# Nanobody design against a DUF86 domain-containing protein

Target, a DUF86 domain-containing protein from Methanomicrobiales: MNSRDVAYLKHILEAISYIEDFSEKIGSADELKSHPLERAGIERMLTIIGEAAKNISPDMRKEFSNLPWREITGMRDKIMHHYFGVDYEAVYETVIHDIPELKKEIAGILKELEK

Starting nanobody (VHH): QVQLQESGGGLVAAGGSLRLSCAASGNSFRFLTFGWYRQAPGKERELVASITSYGRTNYADSVKGRFTISRDNAKNTVYLAMASLKPEDTAVYYCAARYGLGLEGPLNRPSDYDYWGQGTQVTVSS

In silico complex, binder last:
């Protein structure tokens, strides 16, 4: 394990905290559609999570293989594929369902590394 | 890394009901998207139903209103409840899985799935 892996894991948690802030008062995909600034912020932070995950070492990803690293690292490309037909439902579902689980798992990894 | 095991198949009379189970082992179940496929003798494998990690479902037209896919994240199991069974439903039923995030939606092509079970036979008699 190297200190760069820990830094990237912390960057992921920071990006998640911004997503939580941007989505705090958004209760549906339709509501996300009417909040383009928050949506753009969420999409940017999802991209940052994907890029940070790509920089985490293969050894770390292998050790914590219970996370879907391939899909996490691919989030930027998935967002770009929605460019002209933005799927607000898919973005909203990611925020509501995937992000809390990702937060829990990343925080758990960091806690294990402090021992 | 994911291993899938189907169960619950068997012989059932037309109009009857059956529930298939797919137990998943290995890495985190909550990030898995599942599909049920079936293959009758001499036919290609076809989608029956799919369910995302967060519960969004899709069904083949031939089973809508009769079959229900569901998941139990606490038991790491996906179910296919089959009602009003017809002889045409006779096939080997396969559970399939892939890791997926909400951005992907339901997955409907066999090539979208990375992990497959061995299958369970369902035979519907007239």
């Amino acid at each position: 394990m190297n200190s760069r892996d820990v830094a990237y894991l912390k960057h992921i948690l920071e990006a998640i905290s911004y997503i939580e802030d941007f989505s705090e008062k958004i209760g549906s995909a339709d509501e996300l559609k009417s909040h383009p600034l928050e949506r753009a912020g969420i999409e940017r932070m999802l991209t940052i999570i994907g890029e940070a995950a790509k920089n985490i070492s293969p050894d770390m990803r292998k050790e914590f293989s219970n996370l879907p690293w391939r899909e996490i690292t691919g989030m930027r490309d998935k967002i770009m594929h929605h460019y002209f037909g933005v799927d607000y439902e898919a973005v909203y579902e990611t925020v509501i369902h995937d992000i809390p689980e990702l937060k829990k798992e990343i925080a758990g990894i960091l806690k294990e590394l402090e021992k | 890394q994911v291993q899938l095991q189907e169960s619950g198949g068997g012989l059932v009379a037309a109009g009857g009901s059956l529930r298939l189970s797919c137990a998943a082992s290995g890495n985190s179940f909550r990030f898995l998207t599942f599909g049920w496929y079936r293959q009758a003798p001499g036919k290609e494998r076809e989608l029956v139903a799919s369910i995302t990690s967060y519960g969004r479902t899709n069904y083949a037209d031939s089973v809508k209103g009769r079959f229900t896919i569901s998941r139990d994240n606490a038991k790491n199991t996906v179910y296919l409840a089959m009602a009003s069974l017809k002889p045409e439903d006779t096939a080997v039923y396969y559970c399939a899985a892939r890791y997926g995030l909400g951005l992907e939606g339901p997955l409907n092509r066999p090539s979208d799935y990375d992990y497959w079970g061995q299958g369970t036979q369902v035979t519907v008699s007239s």

The site lay mainly on helical parts of the target, from Arg70 to Ile79 and from Ala90 to Glu105, with loop residues Ser65 to Pro68 and Val86 alongside. It mixed hydrophobic side chains with many charged ones. Residues are numbered sequentially along each chain, not by an antibody scheme.

All structures and effects on binding described here are a model's predictions, plausible guesses rather than measurements. Each trial changed the template, meaning the best design up to that point, and was compared with it.

## CDR3 and CDR1 contacts

Trial 1, Y99N/P106G, gave a predicted loss. In CDR3, Tyr99 had rested on the target's Pro68 and Glu71, while Pro106 had no consistent contact. The variant could not be placed reliably on the target. Losing an aromatic face or loosening the loop with glycine could each have been responsible.

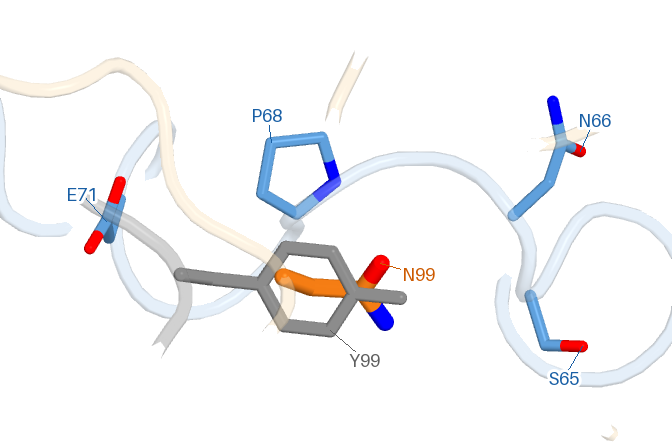
Y99N near target Asn66, Pro68 and Glu71, with the old side chain gray, the new one orange and target residues blue. The close-ups each come from a single predicted structure, whose polar contacts are dashed; the text follows the consensus of the predictions, so the two can differ.

L101V/D114Y in trial 2 was also a predicted loss, with an uncertain binding position. The binder's Leu101 had lain against target Glu71, Ile72, Met75 and Asp98, and its Asp114 had formed a salt bridge with target Arg70. Valine has less reach and tyrosine lacks the charge, but their effects were not separated.

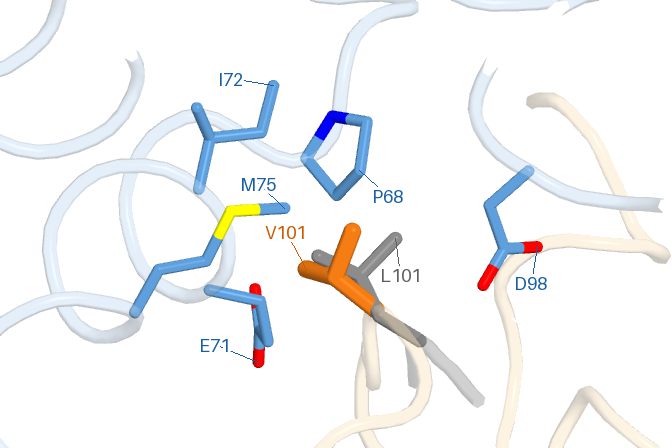
L101V among target Pro68, Glu71, Ile72, Met75 and Asp98.

Trial 3 changed CDR1 with N27Q/S28Y/R30Y, and predicted binding fell. The binder's Asn27 had hydrogen-bonded to the backbone of target Ser65, and both it and Ser28 had touched target Asn66. Arg30 had paired with target Glu101. No dependable pose emerged, perhaps because of the added bulk or the missing positive charge.

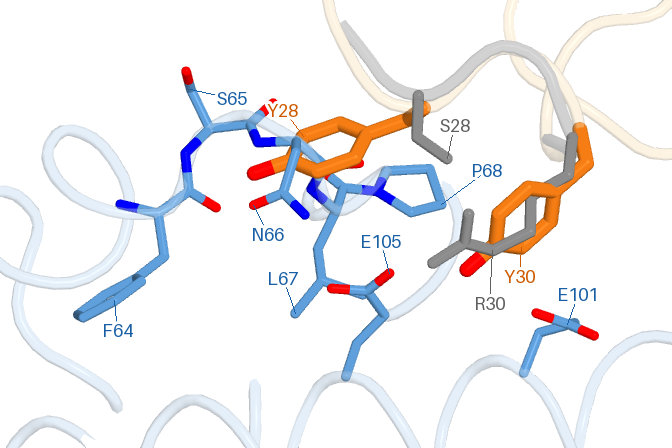
R30Y and S28Y laid onto the template's pose, near target Ser65, Asn66, Glu101 and Glu105.

G102A brought a predicted gain in trial 4 and became the template. This CDR3 residue kept its backbone hydrogen bond to target Asp98, and as alanine it also met target Glu93 and Thr94. The methyl group probably filled a small space and may have steadied the loop. Elsewhere, binder Phe31 reached target Glu105 and binder Arg56 paired with target Glu93, although Arg30 came near the like-charged target Lys104.

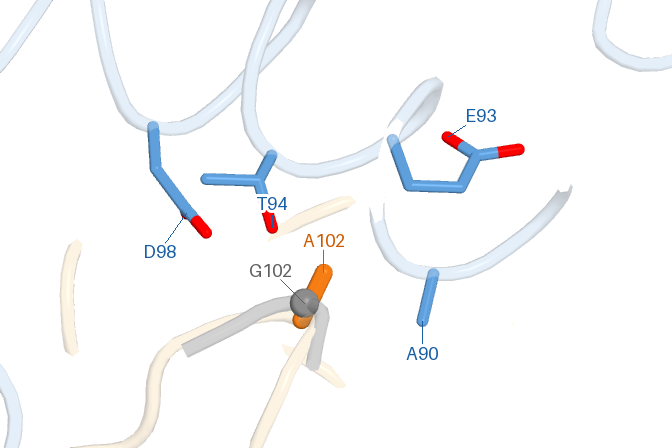
G102A beside target Ala90, Glu93, Thr94 and Asp98.

## CDR2 and the surface around target Pro68

In trial 5, Y54R caused a large predicted loss. Tyr54 of CDR2 had lain on target Glu93 and His97, and with arginine the model found no convincing placement. Although a positive charge might seem suited to a nearby glutamate, this spot apparently favored a ring that could lie against both side chains.

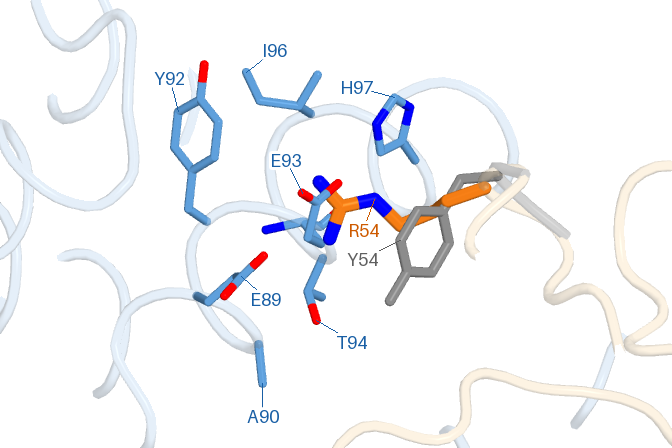
Y54R laid onto the template's pose, near target Glu89, Glu93 and His97.

Trial 6, Y99F, was a predicted gain and was carried forward. In the template, Tyr99 had touched target Asn66 and Pro68, and phenylalanine added Leu67 and Glu71. Dropping the hydroxyl seemingly let the ring settle more fully against this loop. Binder Leu103 also picked up target Lys78, while binder Phe31 let go of target Leu67 and binder Leu101 of target Met75.

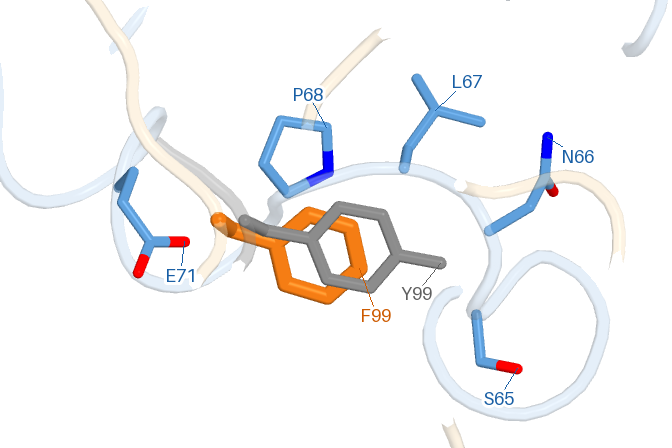
Y99F against target Asn66, Leu67, Pro68 and Glu71.

A large predicted loss followed S28D in trial 7. The binder's Ser28 had sat against target Asn66, and the aspartate variant had no well-defined pose. A carboxylate may be costly to hold so close to the target loop, where backbone carbonyls could repel it, though the serine's modest contact did not explain the size of the drop.

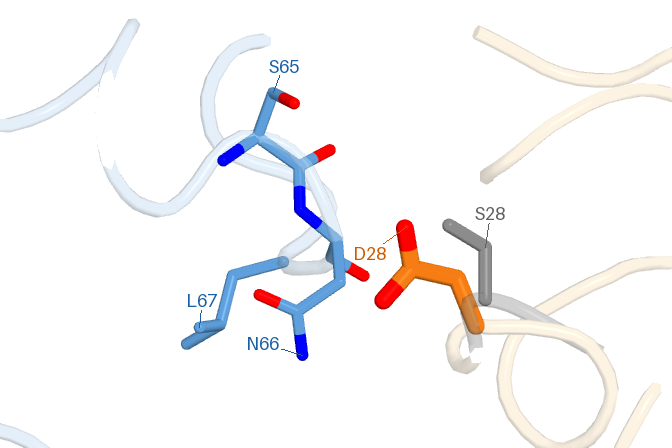
S28D laid onto the template's pose, beside target Ser65, Asn66 and Leu67.

F31L, in trial 8, produced a large predicted loss. Phe31 of CDR1 had spanned target Pro68, Glu101 and Glu105, whereas leucine kept Pro68 and Glu101 but missed Glu105. Binder Leu101 also traded target Pro68 for Met75. Hydrophobicity alone was evidently insufficient here, and the breadth of the ring probably mattered.

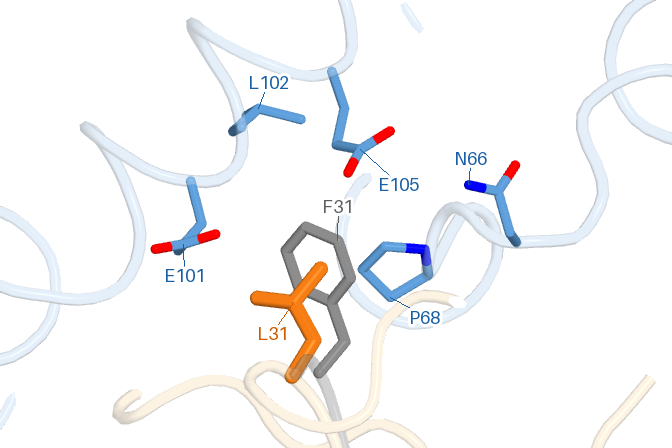
F31L near target Pro68, Glu101 and Glu105.

Trial 9 combined Y54R/L101D, for a large predicted loss and no trustworthy pose. The arginine, already unfavorable alone, again removed the ring from target Glu93 and His97. Aspartate replaced a leucine that had nestled among target Pro68, Glu71, Ile72 and Asp98. An acid between acids should be unfavorable, but its own cost could not be read from this pair.

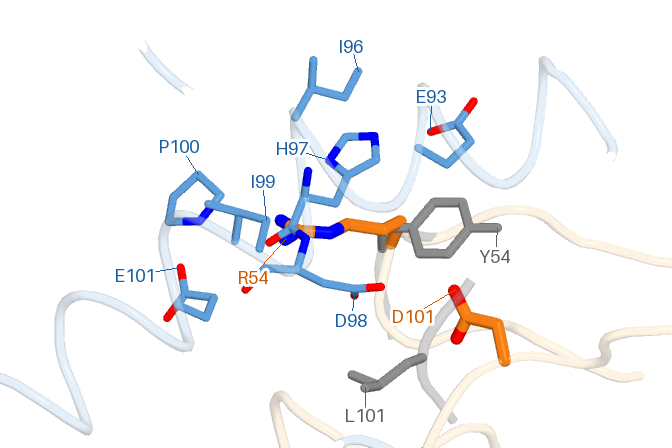
L101D and Y54R laid onto the template's pose, near target Glu93, His97, Asp98 and Glu101.

With N27Y, trial 10 showed a large predicted loss. Tyrosine touched target Asn66 just as the binder's asparagine had, so the extra bulk found no new partner. Binder Phe31 regained target Leu67, and binder Leu103 lost target Val91. These small shifts did not readily account for the outcome.

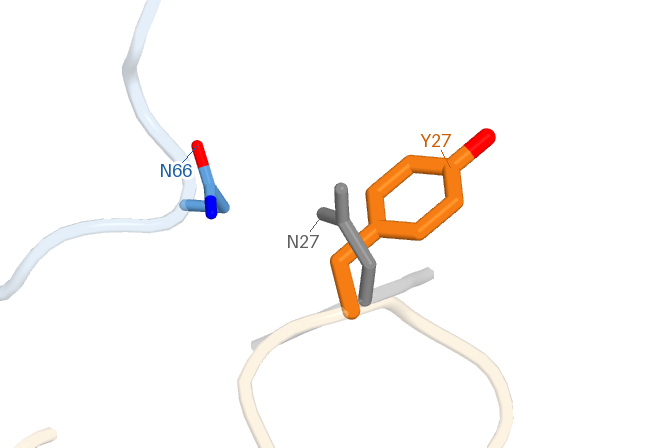
N27Y next to target Asn66.

## CDR3 across the helices

Trial 11, L101I/E104L/P110E, yielded a predicted gain and became the template. Binder Ile101 kept the leucine's contacts with target Pro68, Glu71, Ile72 and Asp98. Binder Glu104 had formed a salt bridge with target Lys78 but also pressed against target Glu71; leucine lay along both, giving up the bridge while presumably relieving repulsion. Position 110 had no lasting contact before or after.

The neighboring Leu103 shifted too, leaving target Ala90 and gaining Val86 and Thr94, including a backbone hydrogen bond to Thr94. The loop may have seated better, but no single change could be credited.

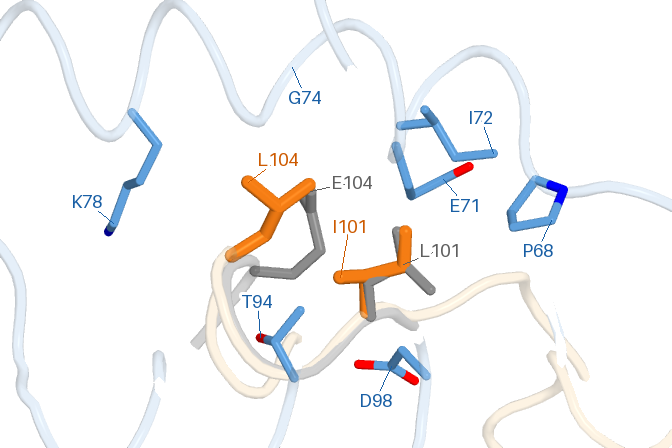
L101I and E104L near target Pro68, Glu71, Ile72, Lys78 and Asp98.

R56Y/R98Y/G100P led to a large predicted loss in trial 12, and the binder's position became uncertain. Its Arg56 had paired with target Glu93, and its Arg98 with target Glu71 despite the nearby target Arg70. Gly100 had only grazed target Glu71 and Asp98. The tyrosines could not replace the salt bridges, and proline may have distorted the CDR3 backbone.

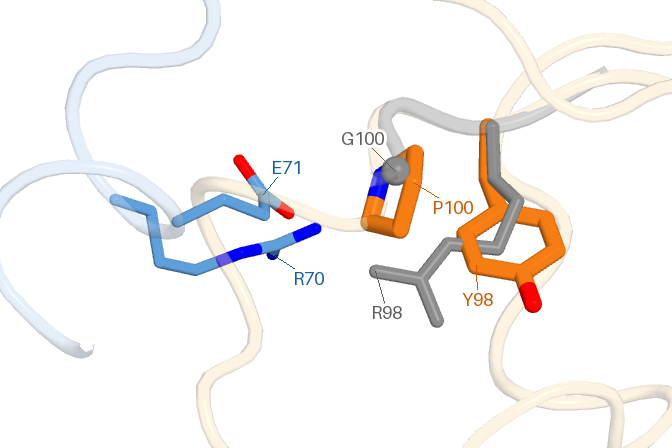
G100P and R98Y laid onto the template's pose, near target Arg70 and Glu71.

Trial 13 tested N27F/R98T/L104P, another large predicted loss without a reliable pose. A ring again replaced binder Asn27 beside target Asn66, and threonine removed Arg98's charge pairing with target Glu71. Proline took away the leucine lying on target Glu71 and Lys78 and restricted the backbone. Any of these could have contributed.

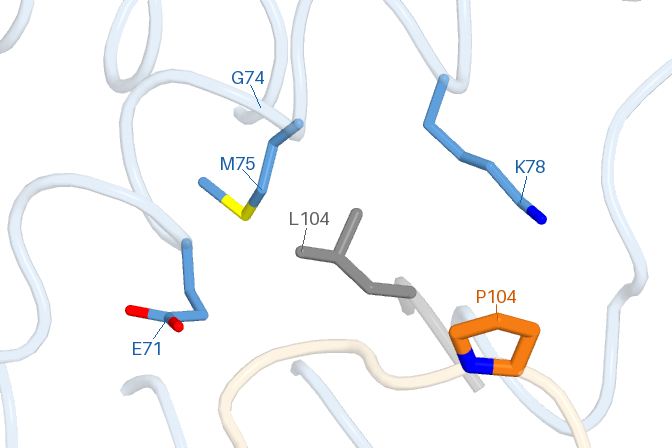
L104P laid onto the template's pose, near target Glu71, Gly74, Met75 and Lys78.

For F99N/A102L/L103G in trial 14, the predicted loss was large and the placement unresolved. Asparagine removed the ring from the target's Asn66 to Pro68 loop, and leucine may have crowded the space Ala102 occupied by target Glu93 and Thr94. Glycine stripped away the side chain that had reached target Met75, Ile79, Val86, Val91 and Thr94. Leaving that largely hydrophobic patch uncovered was a plausible cost, though not an isolated one.

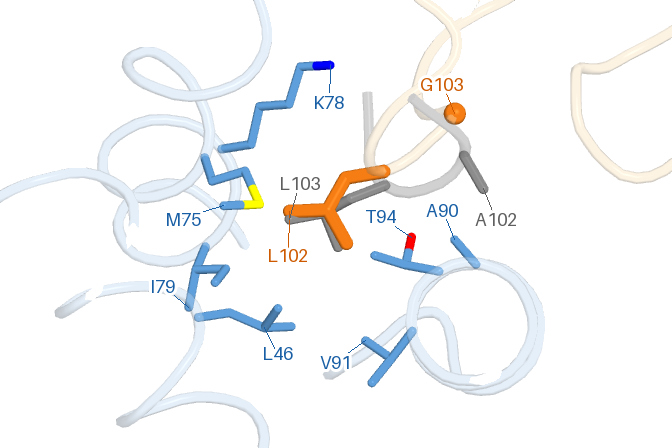
A102L and L103G near target Met75, Ile79, Val91 and Thr94.

## CDR2 at target His97, with neighboring CDR3 positions

Y54W/L107V gave a predicted gain in trial 15 and was adopted as the template. Tryptophan lay on target Glu93 and His97, as the binder's tyrosine had, and its larger ring may have covered them better. Position 107 stayed without a regular contact, and binder Ala102 lost its touch on target Thr94. An indirect effect of the valine could not be excluded.

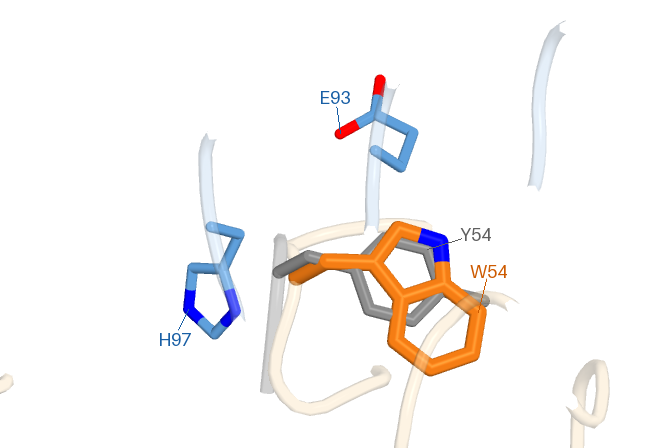
Y54W against target Glu93 and His97.

Trial 16, W54Y/I101L/L103A, ended in a large predicted loss with no settled pose. Tyr54 and Leu101 restored binder residues that earlier templates had tolerated. Alanine was new, and far shorter than the leucine that had contacted target Met75, Lys78, Ile79, Val86, Val91 and Thr94. This made L103A the likeliest cause, although the reversions may have added to it.

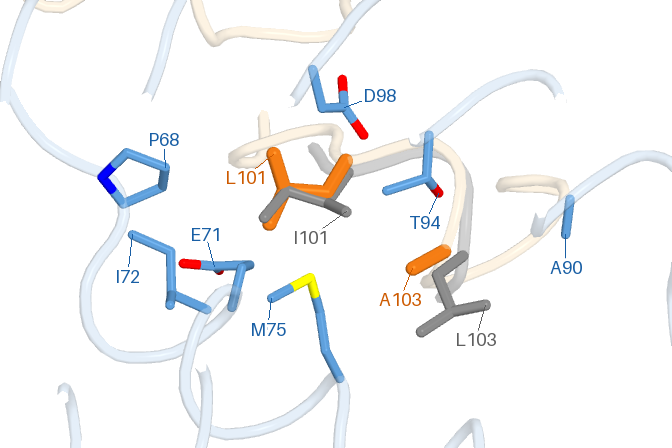
L103A and I101L near target Ile72, Met75, Thr94 and Asp98.

In trial 17, S53R/W54M resulted in a large predicted loss. Binder Ser53 had made a backbone hydrogen bond with target His97, and arginine exchanged it for a salt bridge with target Asp98. Met54 kept target His97 but lost Glu93, and binder Leu103 lost target Lys78. The new charge pair apparently could not offset what was given up.

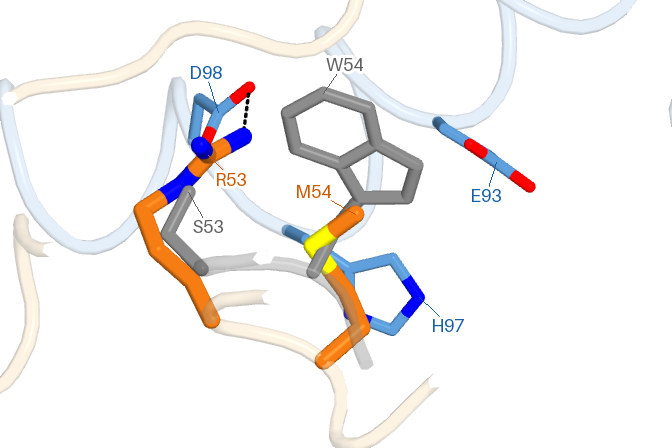
W54M and S53R near target Glu93, His97 and Asp98.

## The resulting interface

The best design came from trial 15 and carried Y54W/Y99F/L101I/G102A/E104L/L107V/P110E. It showed a large predicted gain over the start, with a confidently modelled interface.

Final sequence: QVQLQESGGGLVAAGGSLRLSCAASGNSFRFLTFGWYRQAPGKERELVASITSWGRTNYADSVKGRFTISRDNAKNTVYLAMASLKPEDTAVYYCAARFGIALLGPVNRESDYDYWGQGTQVTVSS

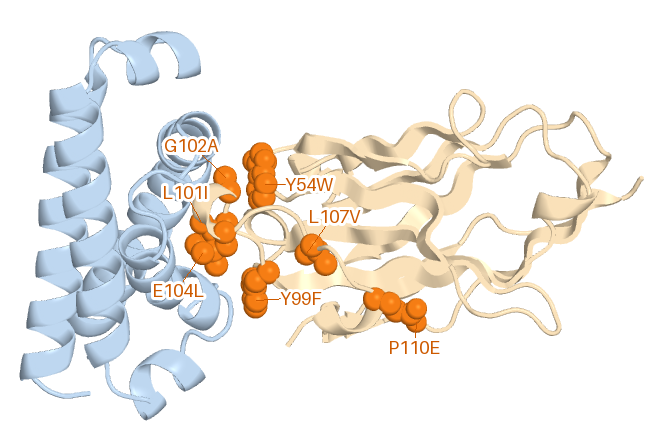
The final complex, with the target pale blue, the binder pale orange and side chains that differ from the start as orange spheres.

The predictions favored a hydrophobic CDR3 stretch at the center of the interface. That meant Phe99 on the target's Asn66 to Pro68 loop, Ile101 by target Pro68 and Ile72, and a small Ala102 with its backbone bonded to target Asp98. Leu103 covered target Met75, Ile79, Val86 and Val91, and Leu104 lay between target Glu71 and Lys78. Within this stretch, only the preferences for Phe99 and Ala102 rested on single changes.

On either side, the predictions favored aromatic rings: binder Phe31 over target Pro68, Glu101 and Glu105, and tryptophan or tyrosine at binder position 54 over target Glu93 and His97. Binder Arg30, Arg98 and Asp114 paired with target Glu101, Glu71 and Arg70, respectively, and appeared worth keeping, although none was changed alone.

Single changes argued against a ring at binder position 27, aspartate at 28, leucine at 31 and arginine at 54. Combined changes suggested, less firmly, avoiding asparagine at 99, valine or aspartate at 101, a shortened side chain at 103, and proline at 100 or 104. Despite the target's many charges, the predicted gains came with close-fitting nonpolar and aromatic side chains.